How does a protein get a grip on a patch where charged side chains, a short helix, several loops and a stretch of strand all sit together? Each polar group that a binder covers gives up water and needs a suitable partner in return. That is the problem posed by our target, a deazaflavin-dependent nitroreductase family protein from Actinomycetes. Every structure and outcome here is a computational prediction, and none comes from an assay.

The target, possibly one domain of the full protein: MVLSKRVARFNRVATNRVLGPLTKGLPGFGTIVHRGRKSGRTYRTPVNVFRAGDGFVVALTYGPQADWVRNVLAAGGCGIEMRGQVVETTRPRLVHDEKRTSMPAGVRQVLSVVGVTDFLFLDRVS

The starting binder, a nanobody: EVQLVESGGGVVQPGGSLRLSCAASGFTDDDYFMYWYRQAAGIERELIATISDDGDAVYVDSVKGRFTISRDNSENTMYLQMNSLRAEDTGLYYCARIHVRPPRLFYWGQGTLVTVSS

Predicted complex (target, then binder):
């Protein structure tokens, strides 16, 4: 498909950028603001993020091997931008959960179909 | 048939060291990430260290400076050197492998038990 090939070309140019969430049916849009562990540059990565107690949980739709995840783990936290405000976070915890217990029921079903089983939990820094 | 087999667990005193191994067999692709997860009683498995095919290693803060992940691609084996062990490091240690594309196939070993007690 022509559009998918165009997106693939732009992915090479934007190695340190992330495309938006893969499905329009997933709520919880936000942006991870993270620093590259080699480059030191700031990158912005669109994600599906939800509240988890006083903190946040991010569904890893591209898997736990994604560069932004590794950057957040290496830095011990990241910024989350929602509606133009950035909340700082700490204590990232990458959890494998095949039952997707941290997700709303409708989201669980979508994530099950696409095979997402990994989640990043983050505590809020006041 | 694909397999991951952990070894090297055991009982050790606080401050001691252990080296875990994860031997992989039956895999045909070269582009994969390897992971060490830890499961303490009553909690879900949490990542403690990961290493890319290029040898790029990333650690959670609780093990940085004490644990070293490495891989030997010629032997299809991943290692976790654990130094300065603490009681809170007690748990079942799993190695895991995930395909780079798509991440639907997550392969686990059976786990190896590490007990840190005096």
């Amino acid at each position: 498909m022509v559009l998918s090939k165009r997106v693939a070309r732009f992915n090479r140019v934007a190695t340190n950028r992330v495309l938006g969430p893969l499905t329009k049916g997933l709520p919880g849009f936000g942006t991870i603001v993270h620093r590259g562990r080699k480059s030191g540059r700031t990158y912005r990565t669109p994600v599906n993020v939800f509240r988890a107690g006083d903190g946040f949980v991010v569904a890893l739709t591209y898997g736990p091997q994604a560069d932004w995840v590794r950057n957040v783990l290496a830095a011990g936290g990241c910024g989350i931008e929602m509606r133009g405000q950035v909340v700082e976070t700490t204590r990232p915890r990458l959890v494998h959960d095949e039952k997707r217990t941290s997700m709303p029921a409708g989201v669980r079903q979508v994530l099950s179909v696409v095979g997402v089983t990994d989640f990043l939990f983050l505590d809020r820094v006041s | 048939e694909v397999q991951l087999v952990e070894s090297g667990g055991g009982v050790v005193q606080p401050g001691g060291s252990l080296r875990l191994s994860c031997a992989a067999s039956g895999f045909t692709d070269d582009d994969y990430f390897m992971y060490w997860y830890r499961q303490a009683a009553g909690i879900e498995r949490e990542l403690i260290a990961t290493i890319s095919d290029d040898g790029d290693a990333v650690y959670v803060d609780s093990v940085k400076g004490r644990f070293t992940i490495s891989r030997d691609n010629s032997e299809n084996t991943m290692y976790l050197q654990m130094n300065s062990l603490r009681a809170e490091d007690t748990g079942l240690y799993y190695c895991a492998r995930i395909h780079v594309r798509p991440p639907r196939l997550f392969y686990w070993g059976q786990g190896t038990l590490v007990t840190v007690s005096s």

Numbering runs sequentially along each chain and follows no antibody scheme. At the start, the binder's CDR1 and CDR2 face the target's Arg70 and its surroundings, CDR3 reaches the target's Pro64, Gln65 and His96, and the framework lies against the strand carrying the target's Leu94. We compare each variant with its parent, the best design so far.

## Round 1: V58Q

V58Q, in CDR2, gives a large predicted loss. In the parent, the binder's Val58 rests against the target's Arg70, Leu73 and Ala74, all on a helix. With glutamine, the complex cannot be modelled reliably. A longer, polar side chain probably suits this largely nonpolar surface poorly, and valine stays.

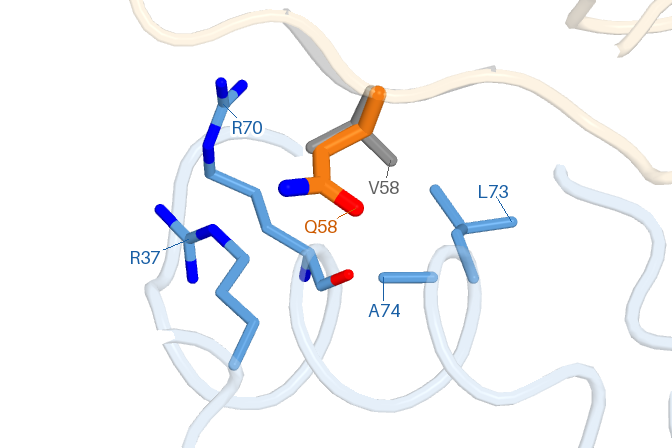
V58Q laid onto the parent's pose, with the old side chain in gray, the new one in orange, and the target's Arg37, Arg70, Leu73 and Ala74 in blue. These views use one predicted model apiece and draw its polar contacts as dashes; a bond that most other predictions lack is treated as absent in the text.

## Round 2: F33D

With F33D, in CDR1, the design is predicted to bind far more tightly. The phenylalanine lies against the target's Gln65 and Arg70, whereas the aspartate forms a salt bridge with that arginine. The binder also resettles: its Arg45 pairs backbone to backbone with the target's His96, and its Phe106 reaches the target's Pro64. The matched charge and the new seating may both contribute. This variant becomes the parent.

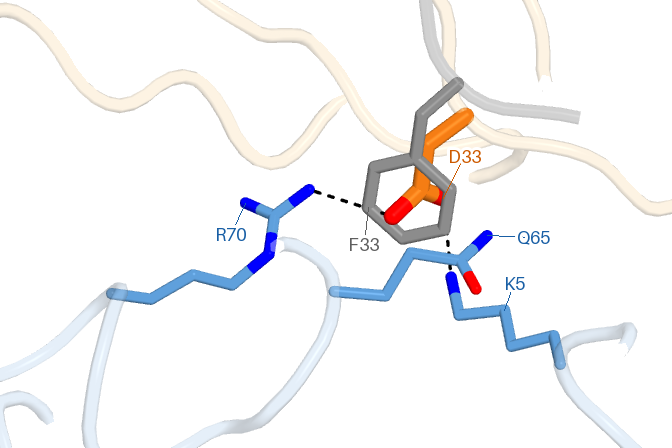
F33D beside the target's Lys5, Gln65 and Arg70.

## Round 3: I51Q

The CDR2 substitution I51Q is predicted to impair binding severely. The binder's Ile51 only grazes the target's Arg70, and the variant has no dependable pose, so the contacts explain little. Isoleucine here may support the nanobody's own core and the shape of CDR2. We keep the parent.

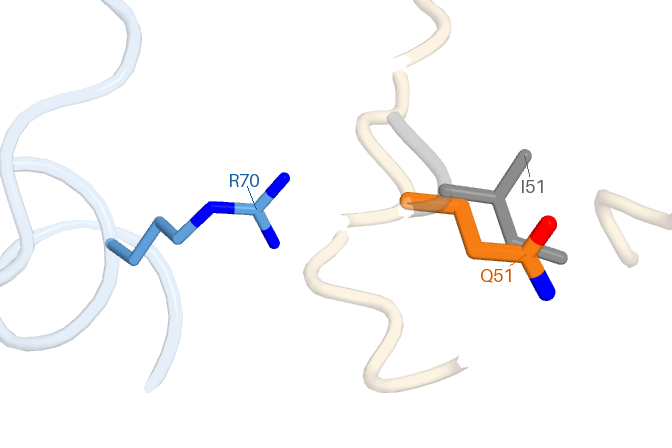
I51Q laid onto the parent's pose, with the target's Arg70.

## Round 4: T50E

Next door, T50E is predicted to destabilize the complex greatly. The binder's Thr50 hydrogen-bonds to the target's Arg70. Glutamate offers a complementary charge, yet no convincing arrangement emerges. It may be too long for this spot, or crowd negative charge near the binder's Asp33 and Asp56. Threonine remains.

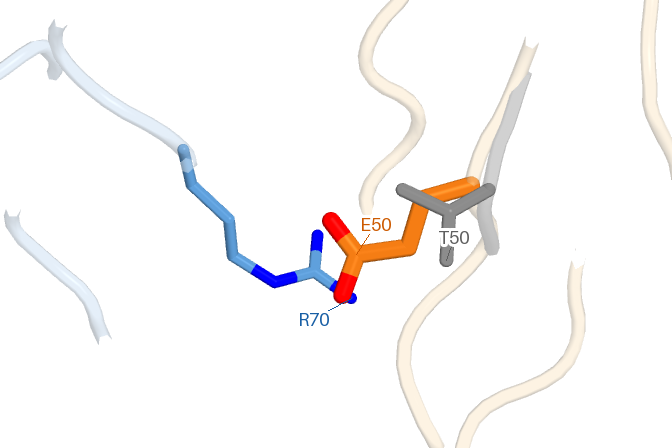
T50E superimposed on the parent's pose, with the target's Arg70.

## Round 5: R104K

R104K, in CDR3, leaves predicted binding about the same. The arginine has no consistent partner in this parent, and the lysine merely brushes the target's Tyr62 and Gln65. Exchanging one long, positive side chain for another appears to matter little, and the substitution is not carried forward.

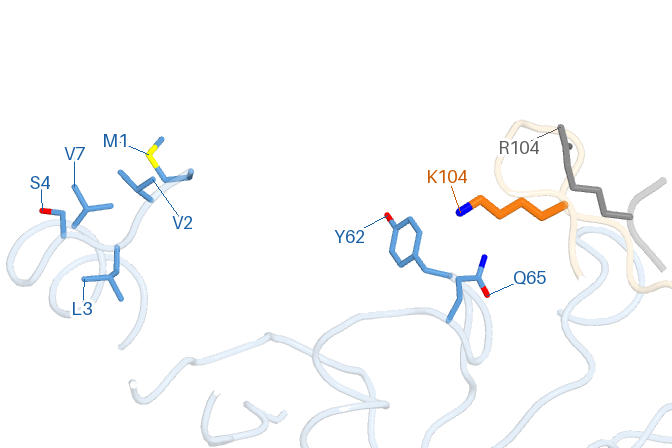
R104K with target residues including Leu3, Val7, Tyr62 and Gln65.

## Round 6: D56Y

The D56Y variant is predicted to bind far worse. In CDR2, the binder's Asp56 forms salt bridges with the target's Arg37 and Arg70. The variant cannot be placed with confidence, plausibly because tyrosine removes the charge that holds those arginines and adds a bulky ring. Aspartate stays.

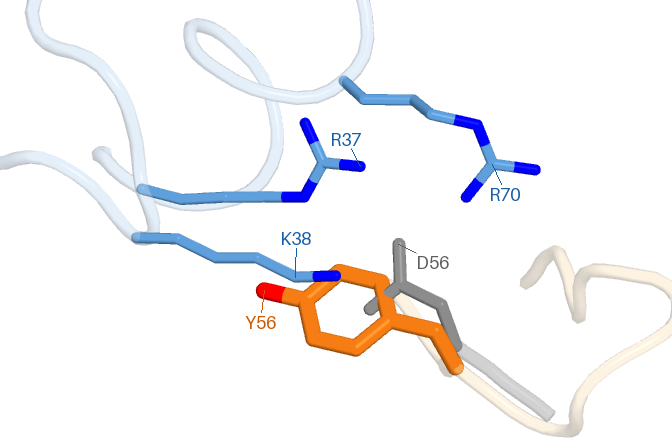
D56Y laid onto the parent's pose, with the target's Arg37, Lys38 and Arg70.

## Round 7: S52K

S52K, also in CDR2, brings a large predicted loss. The binder's Ser52 makes only glancing contact with the target's Arg70, and the lysine variant finds no reliable pose. A long, positive side chain beside that arginine could cause repulsion, crowding or both. The parent stands.

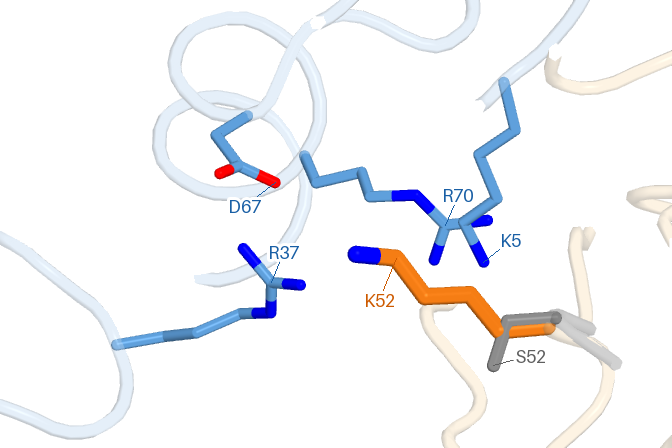
S52K superimposed on the parent's pose, with the target's Lys5, Arg37, Asp67 and Arg70.

## Round 8: F106Y

In CDR3, F106Y is predicted to improve binding. Phenylalanine sits against the target's Pro64, His96 and Asp118. Tyrosine keeps the contacts with His96 and Asp118 and adds a hydrogen bond to the latter. As the pose adjusts, the binder's Tyr35 takes over the packing against the target's Pro64. The likely advantage is a hydroxyl that satisfies a nearby carboxylate while the ring still packs. This is the new parent, carrying F33D and F106Y.

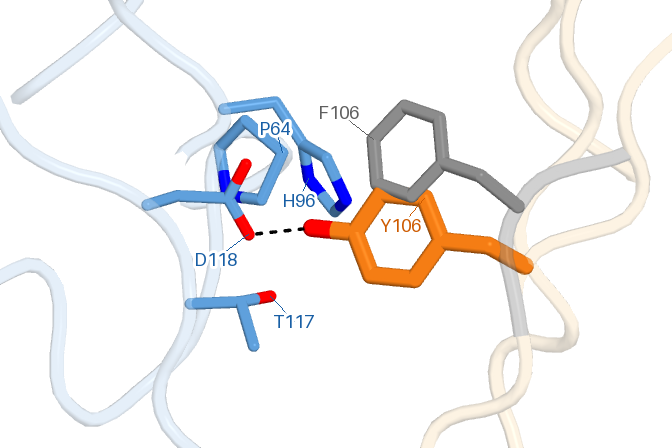
F106Y among the target's Pro64, His96, Thr117 and Asp118.

## Round 9: R104D

With R104D, the design is predicted to bind more weakly. In the current parent, the binder's Arg104 lies against the target's Tyr62 and hydrogen-bonds to its backbone. Aspartate makes no lasting contact, the pose moves, and the binder's Tyr35 leaves the target's Pro64. Since lysine is tolerated in the earlier parent, length or positive charge may be what counts here. We keep arginine.

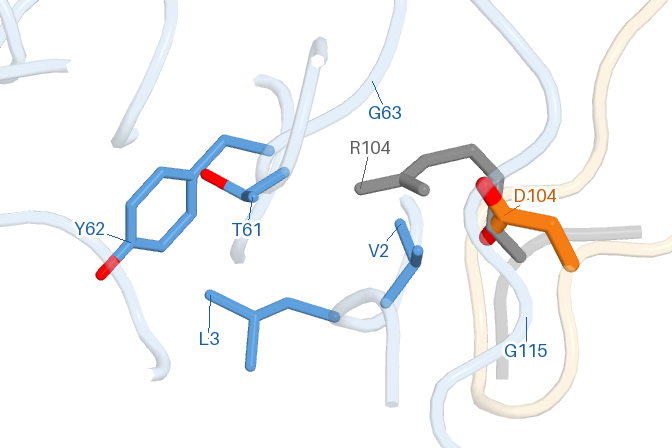
R104D with target residues including Thr61, Tyr62, Gly63 and Gly115.

## Round 10: I98L

I98L makes no appreciable difference to predicted binding. Both side chains at this CDR3 position rest on the target's Pro64, and the leucine variant adds a backbone hydrogen bond to the target's Gln65. That bond brings no evident benefit, and either hydrophobic isomer seems adequate. Isoleucine is retained.

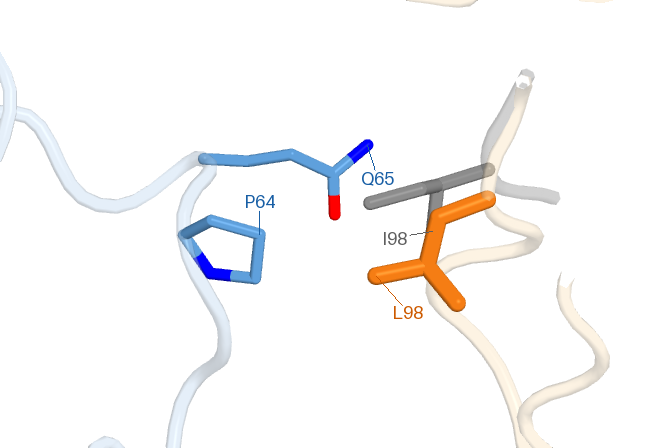
I98L beside the target's Pro64 and Gln65.

## Round 11: V100P

Further along CDR3, V100P is predicted to bind about as well as the parent. Valine and proline each just skim the target's Gln65. The loop apparently accepts proline's restricted backbone without profiting from it, so the parent is unchanged.

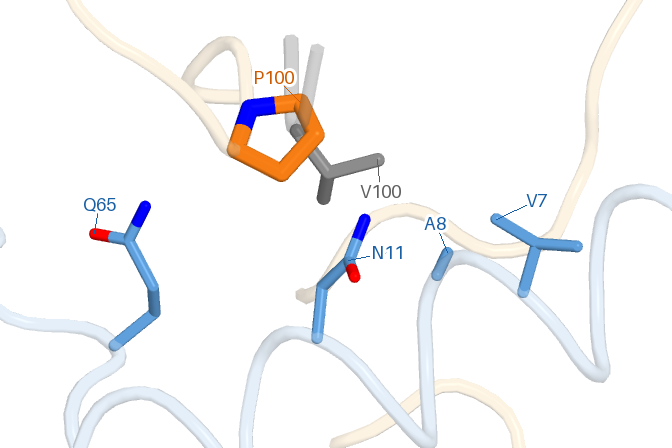
V100P with the target's Val7, Ala8, Asn11 and Gln65.

## Round 12: D53Y

For D53Y, in CDR2, the prediction is essentially level. Neither residue engages the target consistently, and aspartate stays. Compare the same exchange at the binder's Asp56, with its large predicted loss: what an aspartate is worth seems to depend on whether it has a partner.

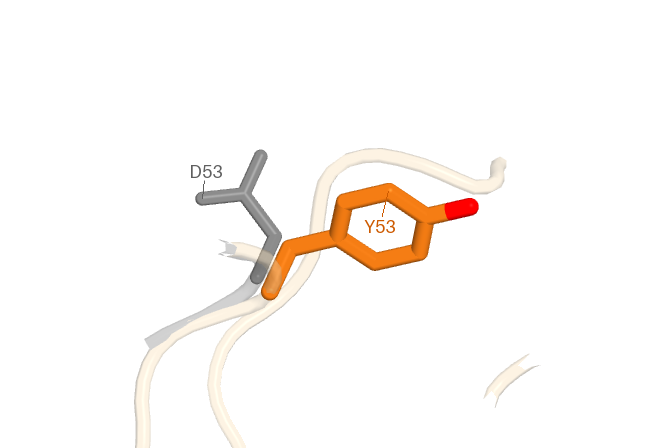
D53Y with the parent laid onto the new pose and no target residue near enough to draw.

## Round 13: R101Y

R101Y, in CDR3, yields neither a predicted gain nor a loss. Arginine has no regular contact, while tyrosine lies against the target's Leu3, Val7, Ala8 and Asn11. In the altered pose, the binder's Asp53 forms a salt bridge with the target's Lys5. The binder's Arg104 also hydrogen-bonds to the backbone of the target's Gly115, and its Tyr106 to the target's Thr117. These added contacts do not explain the flat result, and the substitution is left behind.

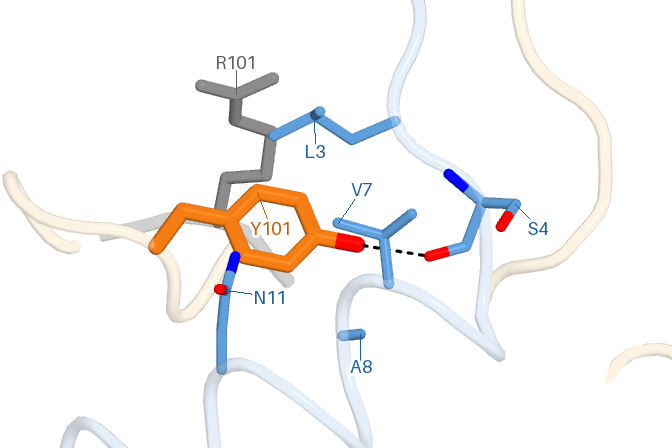
R101Y with the target's Leu3, Ser4, Val7, Ala8 and Asn11.

## Round 14: P102L

After P102L, predicted binding is much as before. The binder shifts, but neither proline nor leucine at this CDR3 position holds on to the target. Proline's rigidity appears dispensable here, though nothing favors replacing it, and we keep the parent.

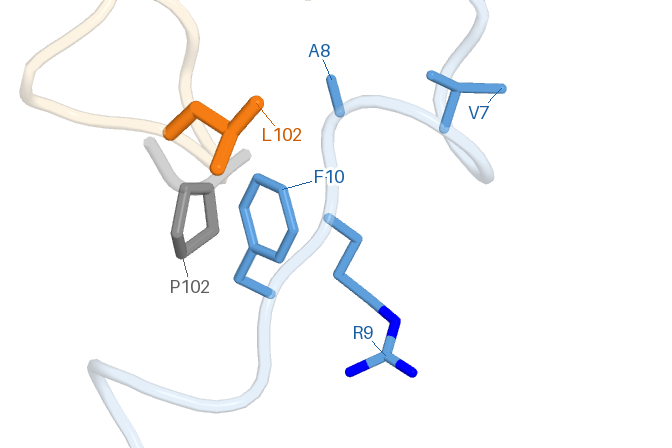
P102L with the parent laid onto the new pose, near the target's Val7, Ala8, Arg9 and Phe10.

## Round 15: Y59V

The CDR2 substitution Y59V is predicted to be neutral. Either side chain sits at the very edge of contact with the target's Leu73. The binder's Glu46 loses its packing against the target's Val95 at no apparent cost, which suggests a minor contact. Tyrosine remains.

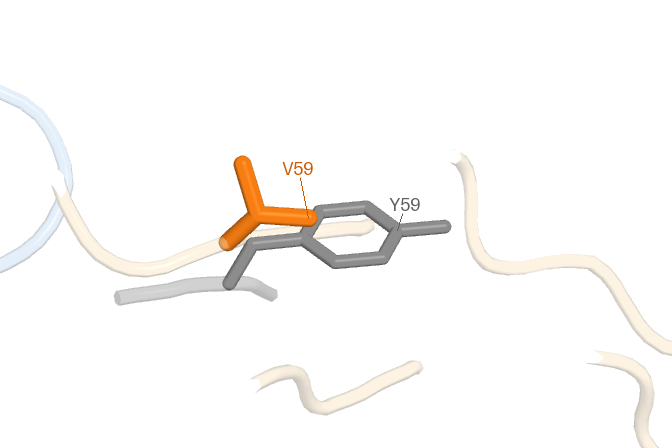
Y59V, with no target residue close enough to draw.

## Round 16: T50E

T50E, now made in the parent that carries F106Y, is predicted to impair binding severely. This time we have a pose to inspect. Glutamate replaces threonine's hydrogen bond to the target's Arg70 with packing and a salt bridge. But the binder moves: its Asp56 loses both its salt bridge and its backbone hydrogen bond to that arginine, and its Tyr35 comes off the target's Pro64. The new acid seems to compete for a partner that is already well served. Threonine stays.

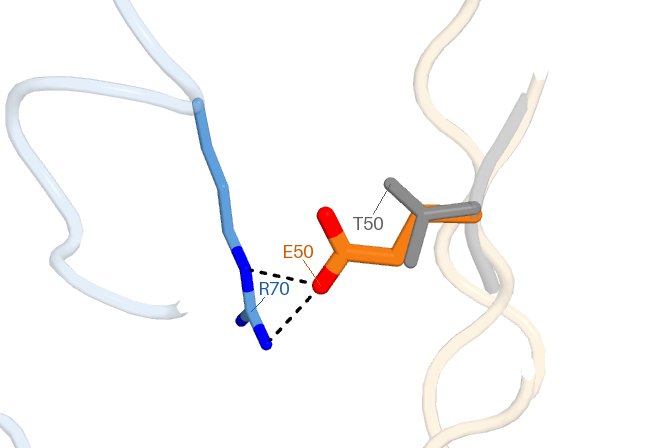
T50E beside the target's Arg70.

## Round 17: D31T

D31T, in CDR1, has little effect on predicted binding. Although the pose changes, neither aspartate nor threonine keeps in touch with the target. The negative charge here appears unimportant, and the parent is retained.

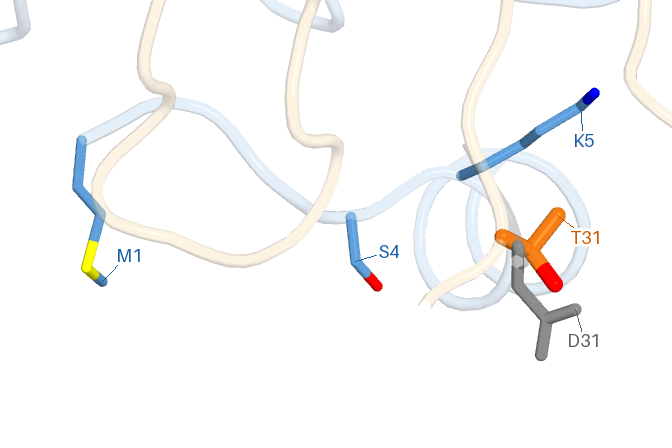
D31T with the target's Met1, Ser4 and Lys5.

## Round 18: D31L

At the same position, D31L is predicted to bind on a par with the parent. Leucine also finds no stable partner and is not adopted. Acidic, small polar and hydrophobic side chains all fare alike, as we would expect outside the interface.

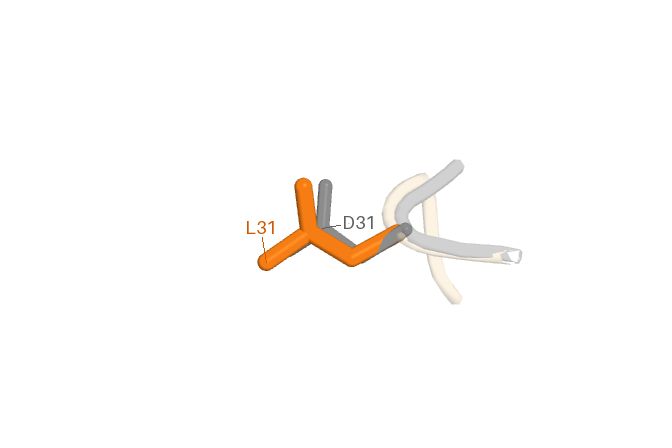
D31L with the parent laid onto the new pose and no target residue within drawing range.

## What the target asks of a binder

The best design of the series carries F33D and F106Y. It is predicted to bind far better than the start, and its interface is modelled with confidence.

Its sequence: EVQLVESGGGVVQPGGSLRLSCAASGFTDDDYDMYWYRQAAGIERELIATISDDGDAVYVDSVKGRFTISRDNSENTMYLQMNSLRAEDTGLYYCARIHVRPPRLYYWGQGTLVTVSS

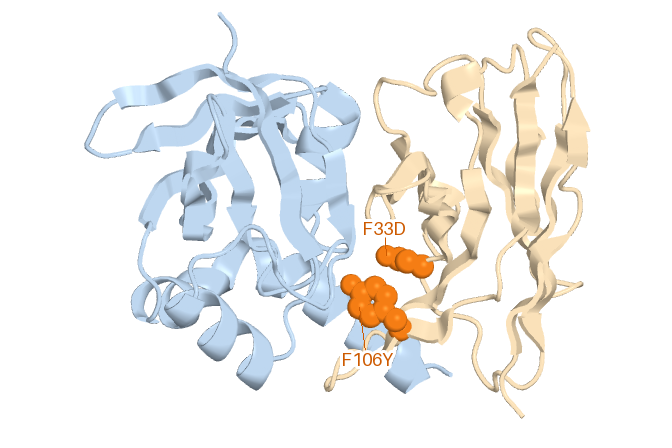
The whole final complex, with the target in pale blue, the binder in pale orange, and the side chains changed by F33D and F106Y as orange spheres.

The predictions favor a binder organized around the target's Arg70. On the binder, that means short acids at Asp33 and Asp56, the latter also reaching the target's Arg37, a small hydrogen-bonding side chain at Thr50, and a compact hydrophobic one at Val58 against the helix.

In CDR3, they favor Tyr106, which packs against the target's His96 and hydrogen-bonds to its Asp118. Binder position 98 takes isoleucine or leucine over the target's Pro64, and position 104 prefers a long, positive side chain near the target's Tyr62. In the framework, the binder's Arg45 and Leu47 pair their backbones with the target's His96 and Leu94, although no round substitutes them. Binder positions 31, 53, 59, 100, 101 and 102 tolerate the substitutions tried.

The predictions argue against glutamine at binder positions 51 and 58, lysine at 52, tyrosine at 56 and aspartate at 104. They also disfavor glutamate at 50, where a new salt bridge to the target's Arg70 appears to cost more in displaced contacts than it returns.